Editing an antibody Fv against small archaeal modifier protein 2

The target was small archaeal modifier protein 2 from Methanosarcinaceae: MSKKVHVRIQAGALCGAMEEISEQTVEIGENLTYENLLDILGINDGTVIVLNEGNAVPLDGIISSDKLTVMRVVSGG

The starting Fv had a heavy chain (HC) and a light chain (LC), each numbered sequentially: VH: QVQLVESGGGVVQPGRSLRLSCAASGFTFSEYFMHWVRQAPGKGLEWVAVILKRGNPQYYTDSVKGRFTISRDNSKNTLYLQMNTLRAEDTAVYYCAREKREITDGRLLTDTVWGKGTTVTVSS VL: DIQMTQSPSSLSASVGDRVTITCRASQSVIYALNWYQQKPGKAPKLLIYAADRLQSGVPSRFSGSGSGTDFTLTISSLQPEDFATYYCQQVLNIMWTFGGGTKVEIK

A model of the two together, with the target as the first chain:
Amino acid sequence: MSKKVHVRIQAGALCGAMEEISEQTVEIGENLTYENLLDILGINDGTVIVLNEGNAVPLDGIISSDKLTVMRVVSGG
Amino acid sequence: QVQLVESGGGVVQPGRSLRLSCAASGFTFSEYFMHWVRQAPGKGLEWVAVILKRGNPQYYTDSVKGRFTISRDNSKNTLYLQMNTLRAEDTAVYYCAREKREITDGRLLTDTVWGKGTTVTVSS
Amino acid sequence: DIQMTQSPSSLSASVGDRVTITCRASQSVIYALNWYQQKPGKAPKLLIYAADRLQSGVPSRFSGSGSGTDFTLTISSLQPEDFATYYCQQVLNIMWTFGGGTKVEIK
């Protein structure tokens, strides 16, 4: 059974010149980790944190919500 | 250089099993998503399955769920497709393909590399 | 899942013609759209990735355009080696889907 996760990617997390917030719905199977999701999105996990309702989550955790935010934590790399 | 070489195809009767292999070289296999795609004679391309870098999770197209199992051995740089309970409609050329997903300049870039294919024929 | 509708399913053209092929996604794939060329008995060859990026070694007569749901592959001046079948592919979702293909035949 597939699961849909709505991901809000703040512009800095895309590692580019884009300043707009990107939103995507990712259709995934169950028991996916946050780092698996970042791999699907093509985002380097060393440069971002994932927020579940504003709270940072450990990347090796199983995704437990249907709405997430990805934001950059290191400017300039 | 990057290479993907499929093997294990053949002619089999309906209800039988085959195991396909895809040998990878020239890249760090464990960093890639791996896919199987098939093409029936005279038909278009049909995605079959994907396996994520760590060997899980796996996803399948509906017509093969419960019959096919995708797996990988990262220590041997090899991708597998176990095909059980084969049907005539599984007759196709089977390709393996690698995928690395990366955002650059605000775009998801995922160029792909494909193998040459291996032919599976299911007939009575 | 994301359905890819490709048109036309076939076309006849002469060497030197400008050829356009379209692909529509059932929902936005942003720029996550590849184009392939396939000749009989061969694996698909990637031509265009990320909607409009030319793969290394592909002639500049090939170009891609579009974003979101509507995409176009253009061959500016058809050459004898370009008679083949062309496929679009969405890669936003890791459960890939392909268009039905466009067979380009000699007129």

All structures and binding effects described here were predicted by computer, not measured at the bench.

Step 1 was HC P57Q + HC R101S. P57 had rested on target L32, while R101 lay against target I40 and hydrogen-bonded to its backbone. Predicted affinity was lower, so the starting Fv remained the working design. The variant could not be placed reliably on the target. Serine is probably too short to replace arginine's contacts, but either edit could have been responsible.

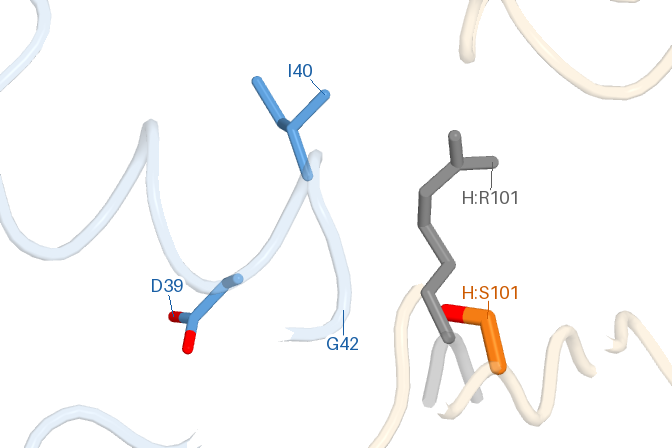
HC R101S, overlaid on the earlier pose near target D39, I40 and G42, with the old side chain gray, the new one orange and target residues blue. Only one of the repeated predictions is pictured each time, with dashes for its possible hydrogen bonds; the discussion ignores those that don't recur across predictions.

Step 2 tried HC E102N + HC I103R. E102 had only grazed target G42. I103 had touched target L14 and L41 and formed a backbone-to-backbone hydrogen bond with G42. The pair outperformed the start in silico and was kept. R103 retained that bond, met target I9 and I43, and hydrogen-bonded to Q24 and the L41 backbone. LC L92 also reached Q24. Arginine's long stem and hydrogen-bonding tip may suit this partly polar patch, though removing E102's charge near an acidic target could also have helped.

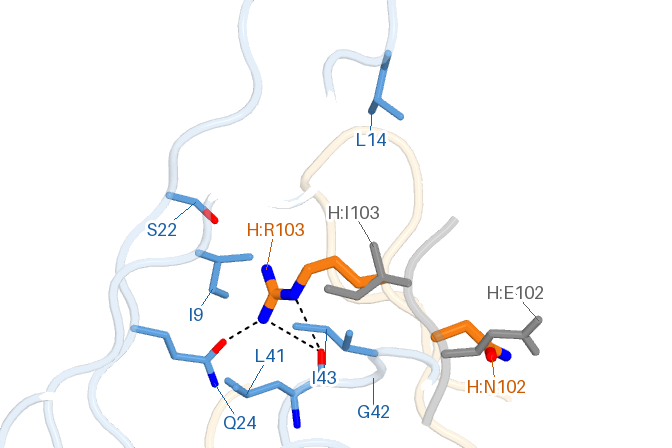
HC I103R and HC E102N beside target L14, Q24, L41 and G42.

Step 3 made a single edit, LC M95F, where methionine had leaned on target E27. Predicted affinity was higher, and F95 joined the working design. The ring covered both E27 and I28, and HC Y59 settled against target G29 and L32, bonding to the E30 backbone, although HC K53 and R103 lost some packing. A broad, rigid ring probably fits this strand better than flexible methionine.

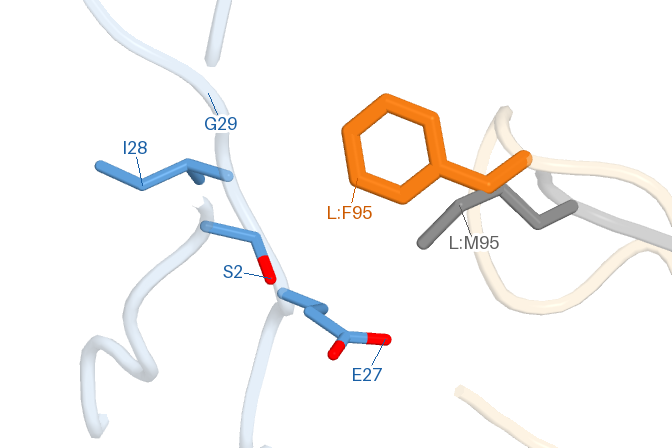
LC M95F next to target E27, I28 and G29.

Step 4 combined HC L52S + HC R103E + HC L108R + LC F95I. L52 had touched target N36, R103 had bonded to Q24, L41 and G42, L108 had brushed I40 through G42, and F95 had covered E27 and I28. The variant underperformed badly in silico and was dropped. The pose moved, with E103 forming a salt bridge to target R72 and neither R108 nor I95 holding a contact. The new charge pairing apparently could not replace the lost hydrogen bonds and packing.

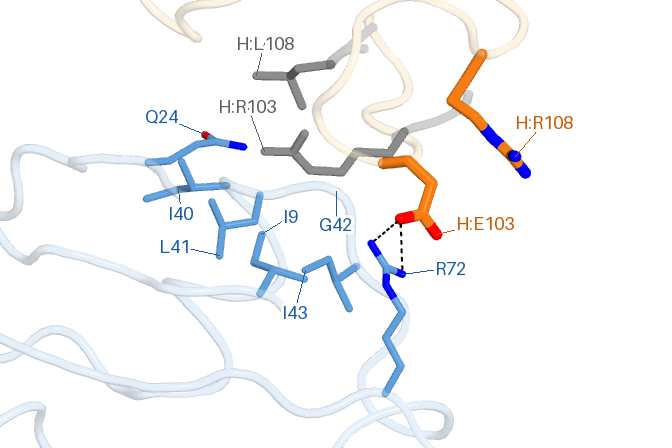
HC R103E and HC L108R with target Q24, L41 and R72.

Step 5 was HC F33N + HC Y59F + HC R101I + HC N102S. F33 had sat on target D39 and I40, Y59 on the G29 to L32 loop, and R101 on I40, while N102 skimmed G42. Predicted affinity was far lower, and the edits were discarded. No trustworthy pose emerged. Removing a ring and the polar groups that bonded to the E30 and I40 backbones may have weakened several anchors at once.

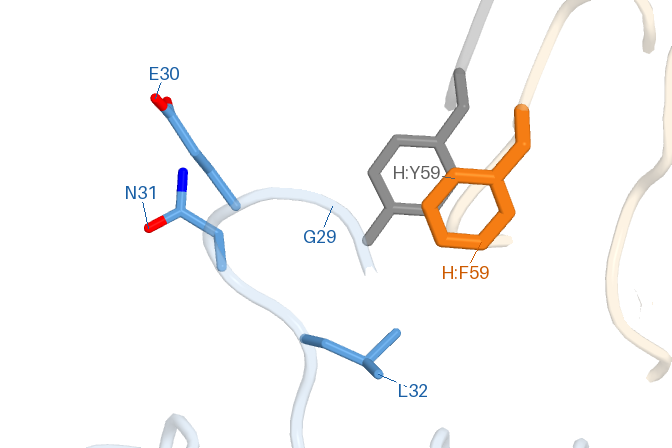
HC Y59F by target G29, E30 and L32.

Step 6 introduced HC E31D + HC R103Q + LC V29I + LC F95L. E31 and V29 had no lasting target contact, whereas R103 bonded to Q24, L41 and G42, and F95 lay over E27 and I28. This set underperformed in silico and was set aside. Q103 kept the backbone bonds but missed Q24, L95 lost hold of the target, and LC N93 no longer bonded to E27. The shorter side chains at 103 and 95 plausibly lacked reach.

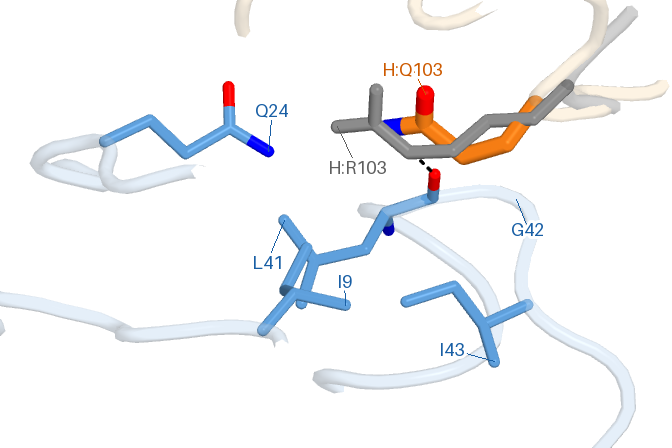
HC R103Q near target Q24, L41 and G42.

Step 7 brought HC R54N + HC R101W + HC L108F + LC F95N. R54 had been marginally in touch with target E35, R101 had gripped I40, L108 had skirted I40 through G42, and F95 had spanned E27 and I28. With predicted affinity much lower, the working design stood. The pose was too uncertain to read. Losing the F95 ring or crowding large rings around I40 could have contributed.

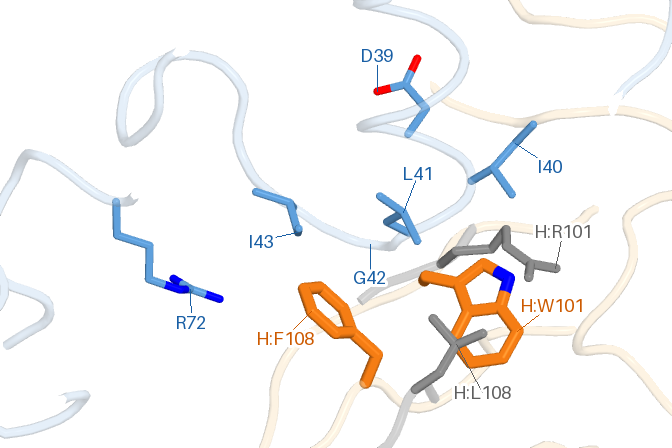
HC L108F and HC R101W, overlaid on the earlier pose around target I40, L41 and G42.

Step 8 tested LC N93R + LC I94L. N93 had hydrogen-bonded to target E27, and I94 had pressed against I40. The pair underperformed by a wide margin in silico and was not kept. R93 formed a salt bridge with E27 and L94 still touched I40, but F95 lost its contact with E27. Arginine may have competed with the ring, though these contacts hardly explain so large a drop.

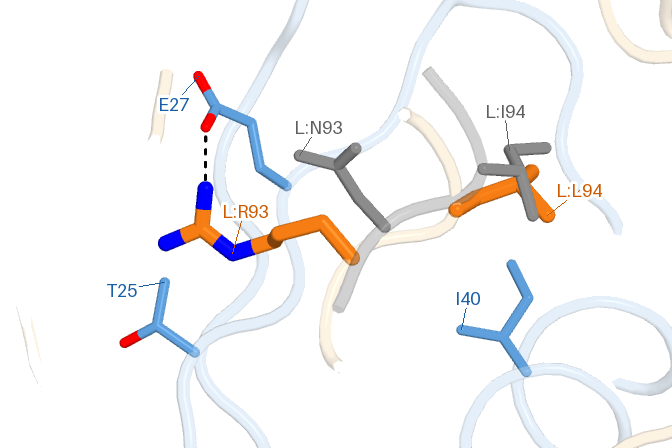
LC N93R and LC I94L with target E27 and I40.

Step 9 was HC G106K + LC I30T + LC L92A + LC F95Y. G106 had no stable target contact, I30 and L92 both touched Q24, and F95 covered E27 and I28. Predicted affinity came out far lower, leaving the working design unchanged. K106 paired with target E20, A92 bonded to Q24 through its backbone, and Y95 bonded to E27 but left I28. Packing on Q24 by I30 and L92 vanished, and HC Y59 loosened. The added polar contacts seemingly did not repay the lost packing.

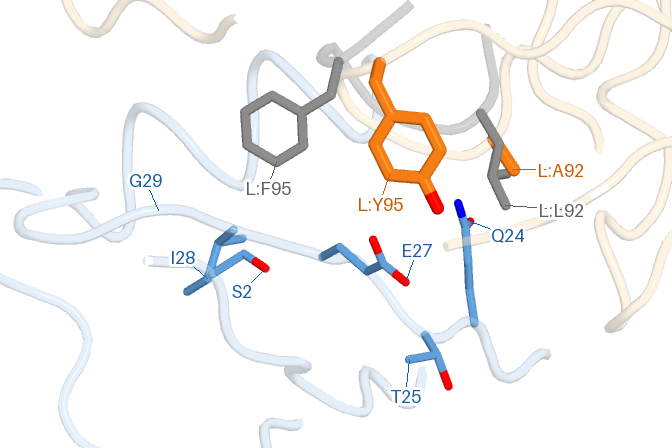
LC F95Y and LC L92A near target Q24, E27 and I28.

Step 10 paired HC K53H + HC L108N. K53 had formed a salt bridge with target D39, and L108 had lightly touched I40 through G42. The variant strongly underperformed in silico and was rejected. H53 merely rested on D39, N108 made only glancing contacts, R103 lost its bond to L41, and LC F95 left I28. Mostly neutral histidine is likely a poor substitute for lysine opposite aspartate, though N108 may share the blame.

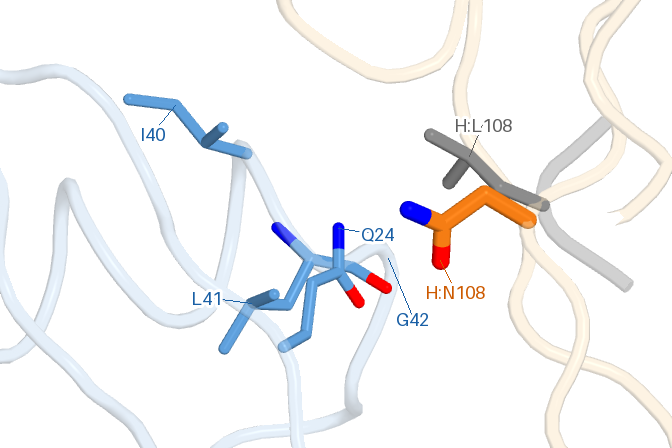
HC L108N beside target Q24, I40 and L41.

Step 11 applied HC R54K + HC R101H + HC T104V + HC L108Y. R54 had grazed target E35, R101 had packed on and bonded to I40, T104 had no regular contact, and L108 had brushed I40 through G42. Predicted affinity was higher, and all four edits entered the working design. K54 made a salt bridge with E35, H101 stayed against I40, and V104 remained uninvolved. Y108 lay on Q24 and L41 and took over the bond to the I40 backbone, while R103 let go of G42. Tyrosine probably filled space that leucine had left, but no edit was tested alone.

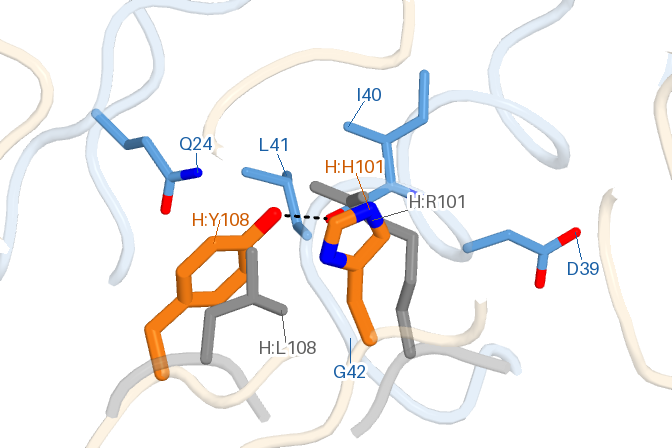
HC L108Y and HC R101H around target Q24, I40 and L41.

Step 12 was HC F33L + HC H101N + HC Y108V + LC F95H. F33 had covered target D39 and I40, H101 had touched I40, Y108 had engaged Q24, I40 and L41, and F95 had covered E27 and I28. Predicted affinity fell far lower, and nothing was carried forward. N101 bonded to the I40 backbone, but L33 and H95 disengaged and V108 scarcely reached the target. Losing so much large aromatic surface was the likely cost.

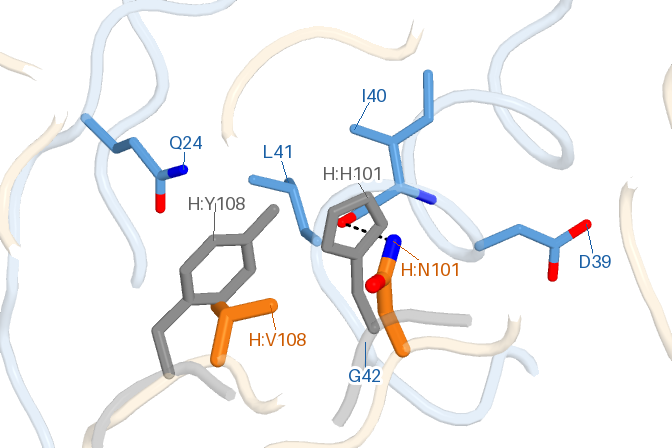
HC Y108V and HC H101N near target Q24, I40 and L41.

Step 13 tried HC F33H + HC H101R + HC Y108L + LC L92Y. F33 had rested on target D39 and I40, H101 on I40, Y108 on Q24 and L41, and L92 on Q24. The combination underperformed in silico and was dropped. H33 hydrogen-bonded to D39, R101 to the I40 backbone, and Y92 to the T25 backbone, while L108 made only faint contact. These bonds apparently did not offset the packing lost at 33 and 108.

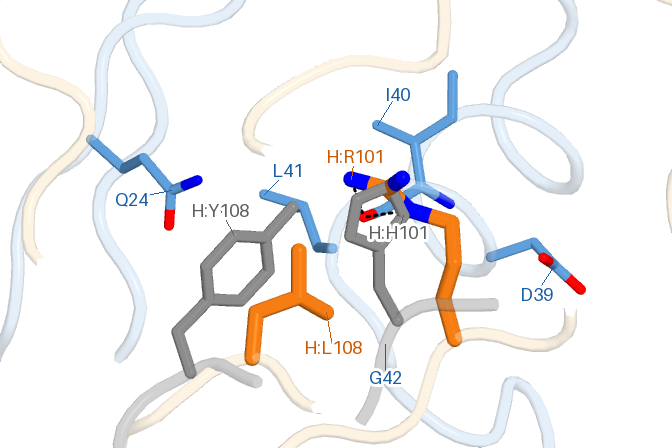
HC Y108L and HC H101R with target Q24, I40 and L41.

Step 14 joined HC H101R + LC F95L. H101 had lain against target I40, and F95 against E27 and I28. Predicted affinity was much lower, so the working design stayed. R101 regained the I40 backbone bond and Y108 lost it, suggesting that they compete. L95 hardly touched E27, and the bonds from LC N93 to target E27 and LC Q27 to target K4 disappeared. As in step 6, leucine seemed unable to replace the ring.

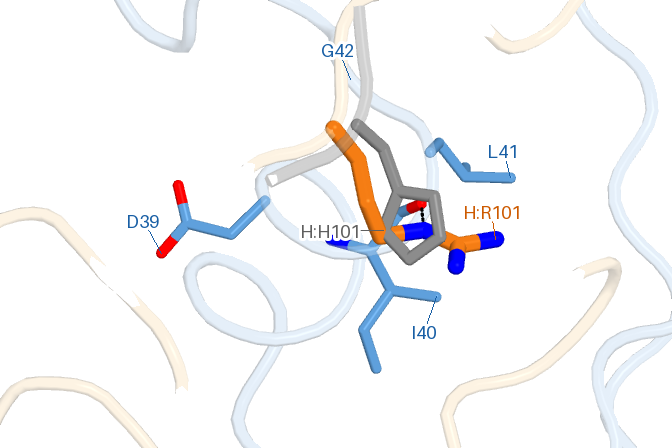
HC H101R beside target D39, I40 and L41.

Step 15 was HC Y59K + HC Y108L. Y59 had held the target's G29 to L32 loop, and Y108 had contacted Q24, I40 and L41. The pair underperformed heavily in silico and was discarded. The pose shifted, K59 found no stable partner, L108 only skimmed I40, and LC Q27 and N93 lost their bonds. The tyrosines probably helped fix the antibody's orientation.

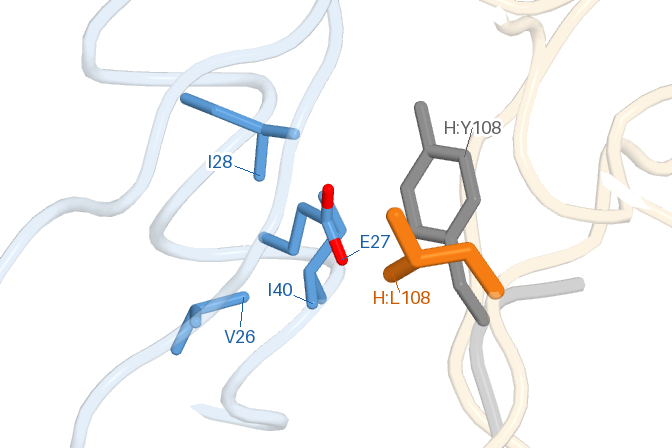
HC Y108L, with the old binder overlaid on the new pose near target E27, I28 and I40.

The best design came from step 11. It carried HC R54K + HC R101H + HC E102N + HC I103R + HC T104V + HC L108Y + LC M95F, with a confidently modelled interface and far higher predicted affinity than the start: VH: QVQLVESGGGVVQPGRSLRLSCAASGFTFSEYFMHWVRQAPGKGLEWVAVILKKGNPQYYTDSVKGRFTISRDNSKNTLYLQMNTLRAEDTAVYYCAREKHNRVDGRYLTDTVWGKGTTVTVSS VL: DIQMTQSPSSLSASVGDRVTITCRASQSVIYALNWYQQKPGKAPKLLIYAADRLQSGVPSRFSGSGSGTDFTLTISSLQPEDFATYYCQQVLNIFWTFGGGTKVEIK

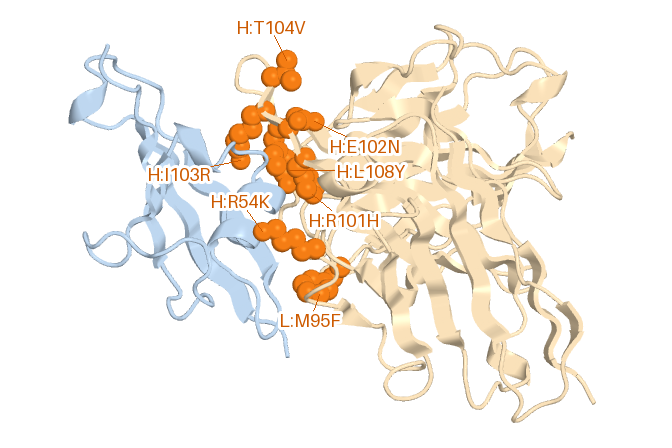
The final complex, with the target pale blue, the binder pale orange and the side chains that differ from the start as orange spheres.

Against this target, the predictions favor aromatic packing supported by hydrogen bonds to exposed backbone. The clearest evidence is for phenylalanine at LC 95, over target E27 and I28. The other preferences are inferred from grouped edits or retained contacts. Target I40 was best surrounded by HC F33, HC H101 and LC I94, with HC Y108 bonding to its backbone. Target Q24 and L41 suited that tyrosine and a long hydrogen-bond donor, HC R103, with nonpolar LC L92 alongside. The G29 to L32 loop suited HC Y59, the acidic D39 and E35 suited lysines at HC 53 and 54, and E27 suited a small polar partner, LC N93.

The predictions argue against replacing those rings with smaller or more polar side chains, removing the positive charge at HC 53 or 103, and restoring arginine at HC 101 beside Y108. They also discourage giving up packing for a new salt bridge or hydrogen bond, an exchange that repeatedly accompanied lower predicted affinity.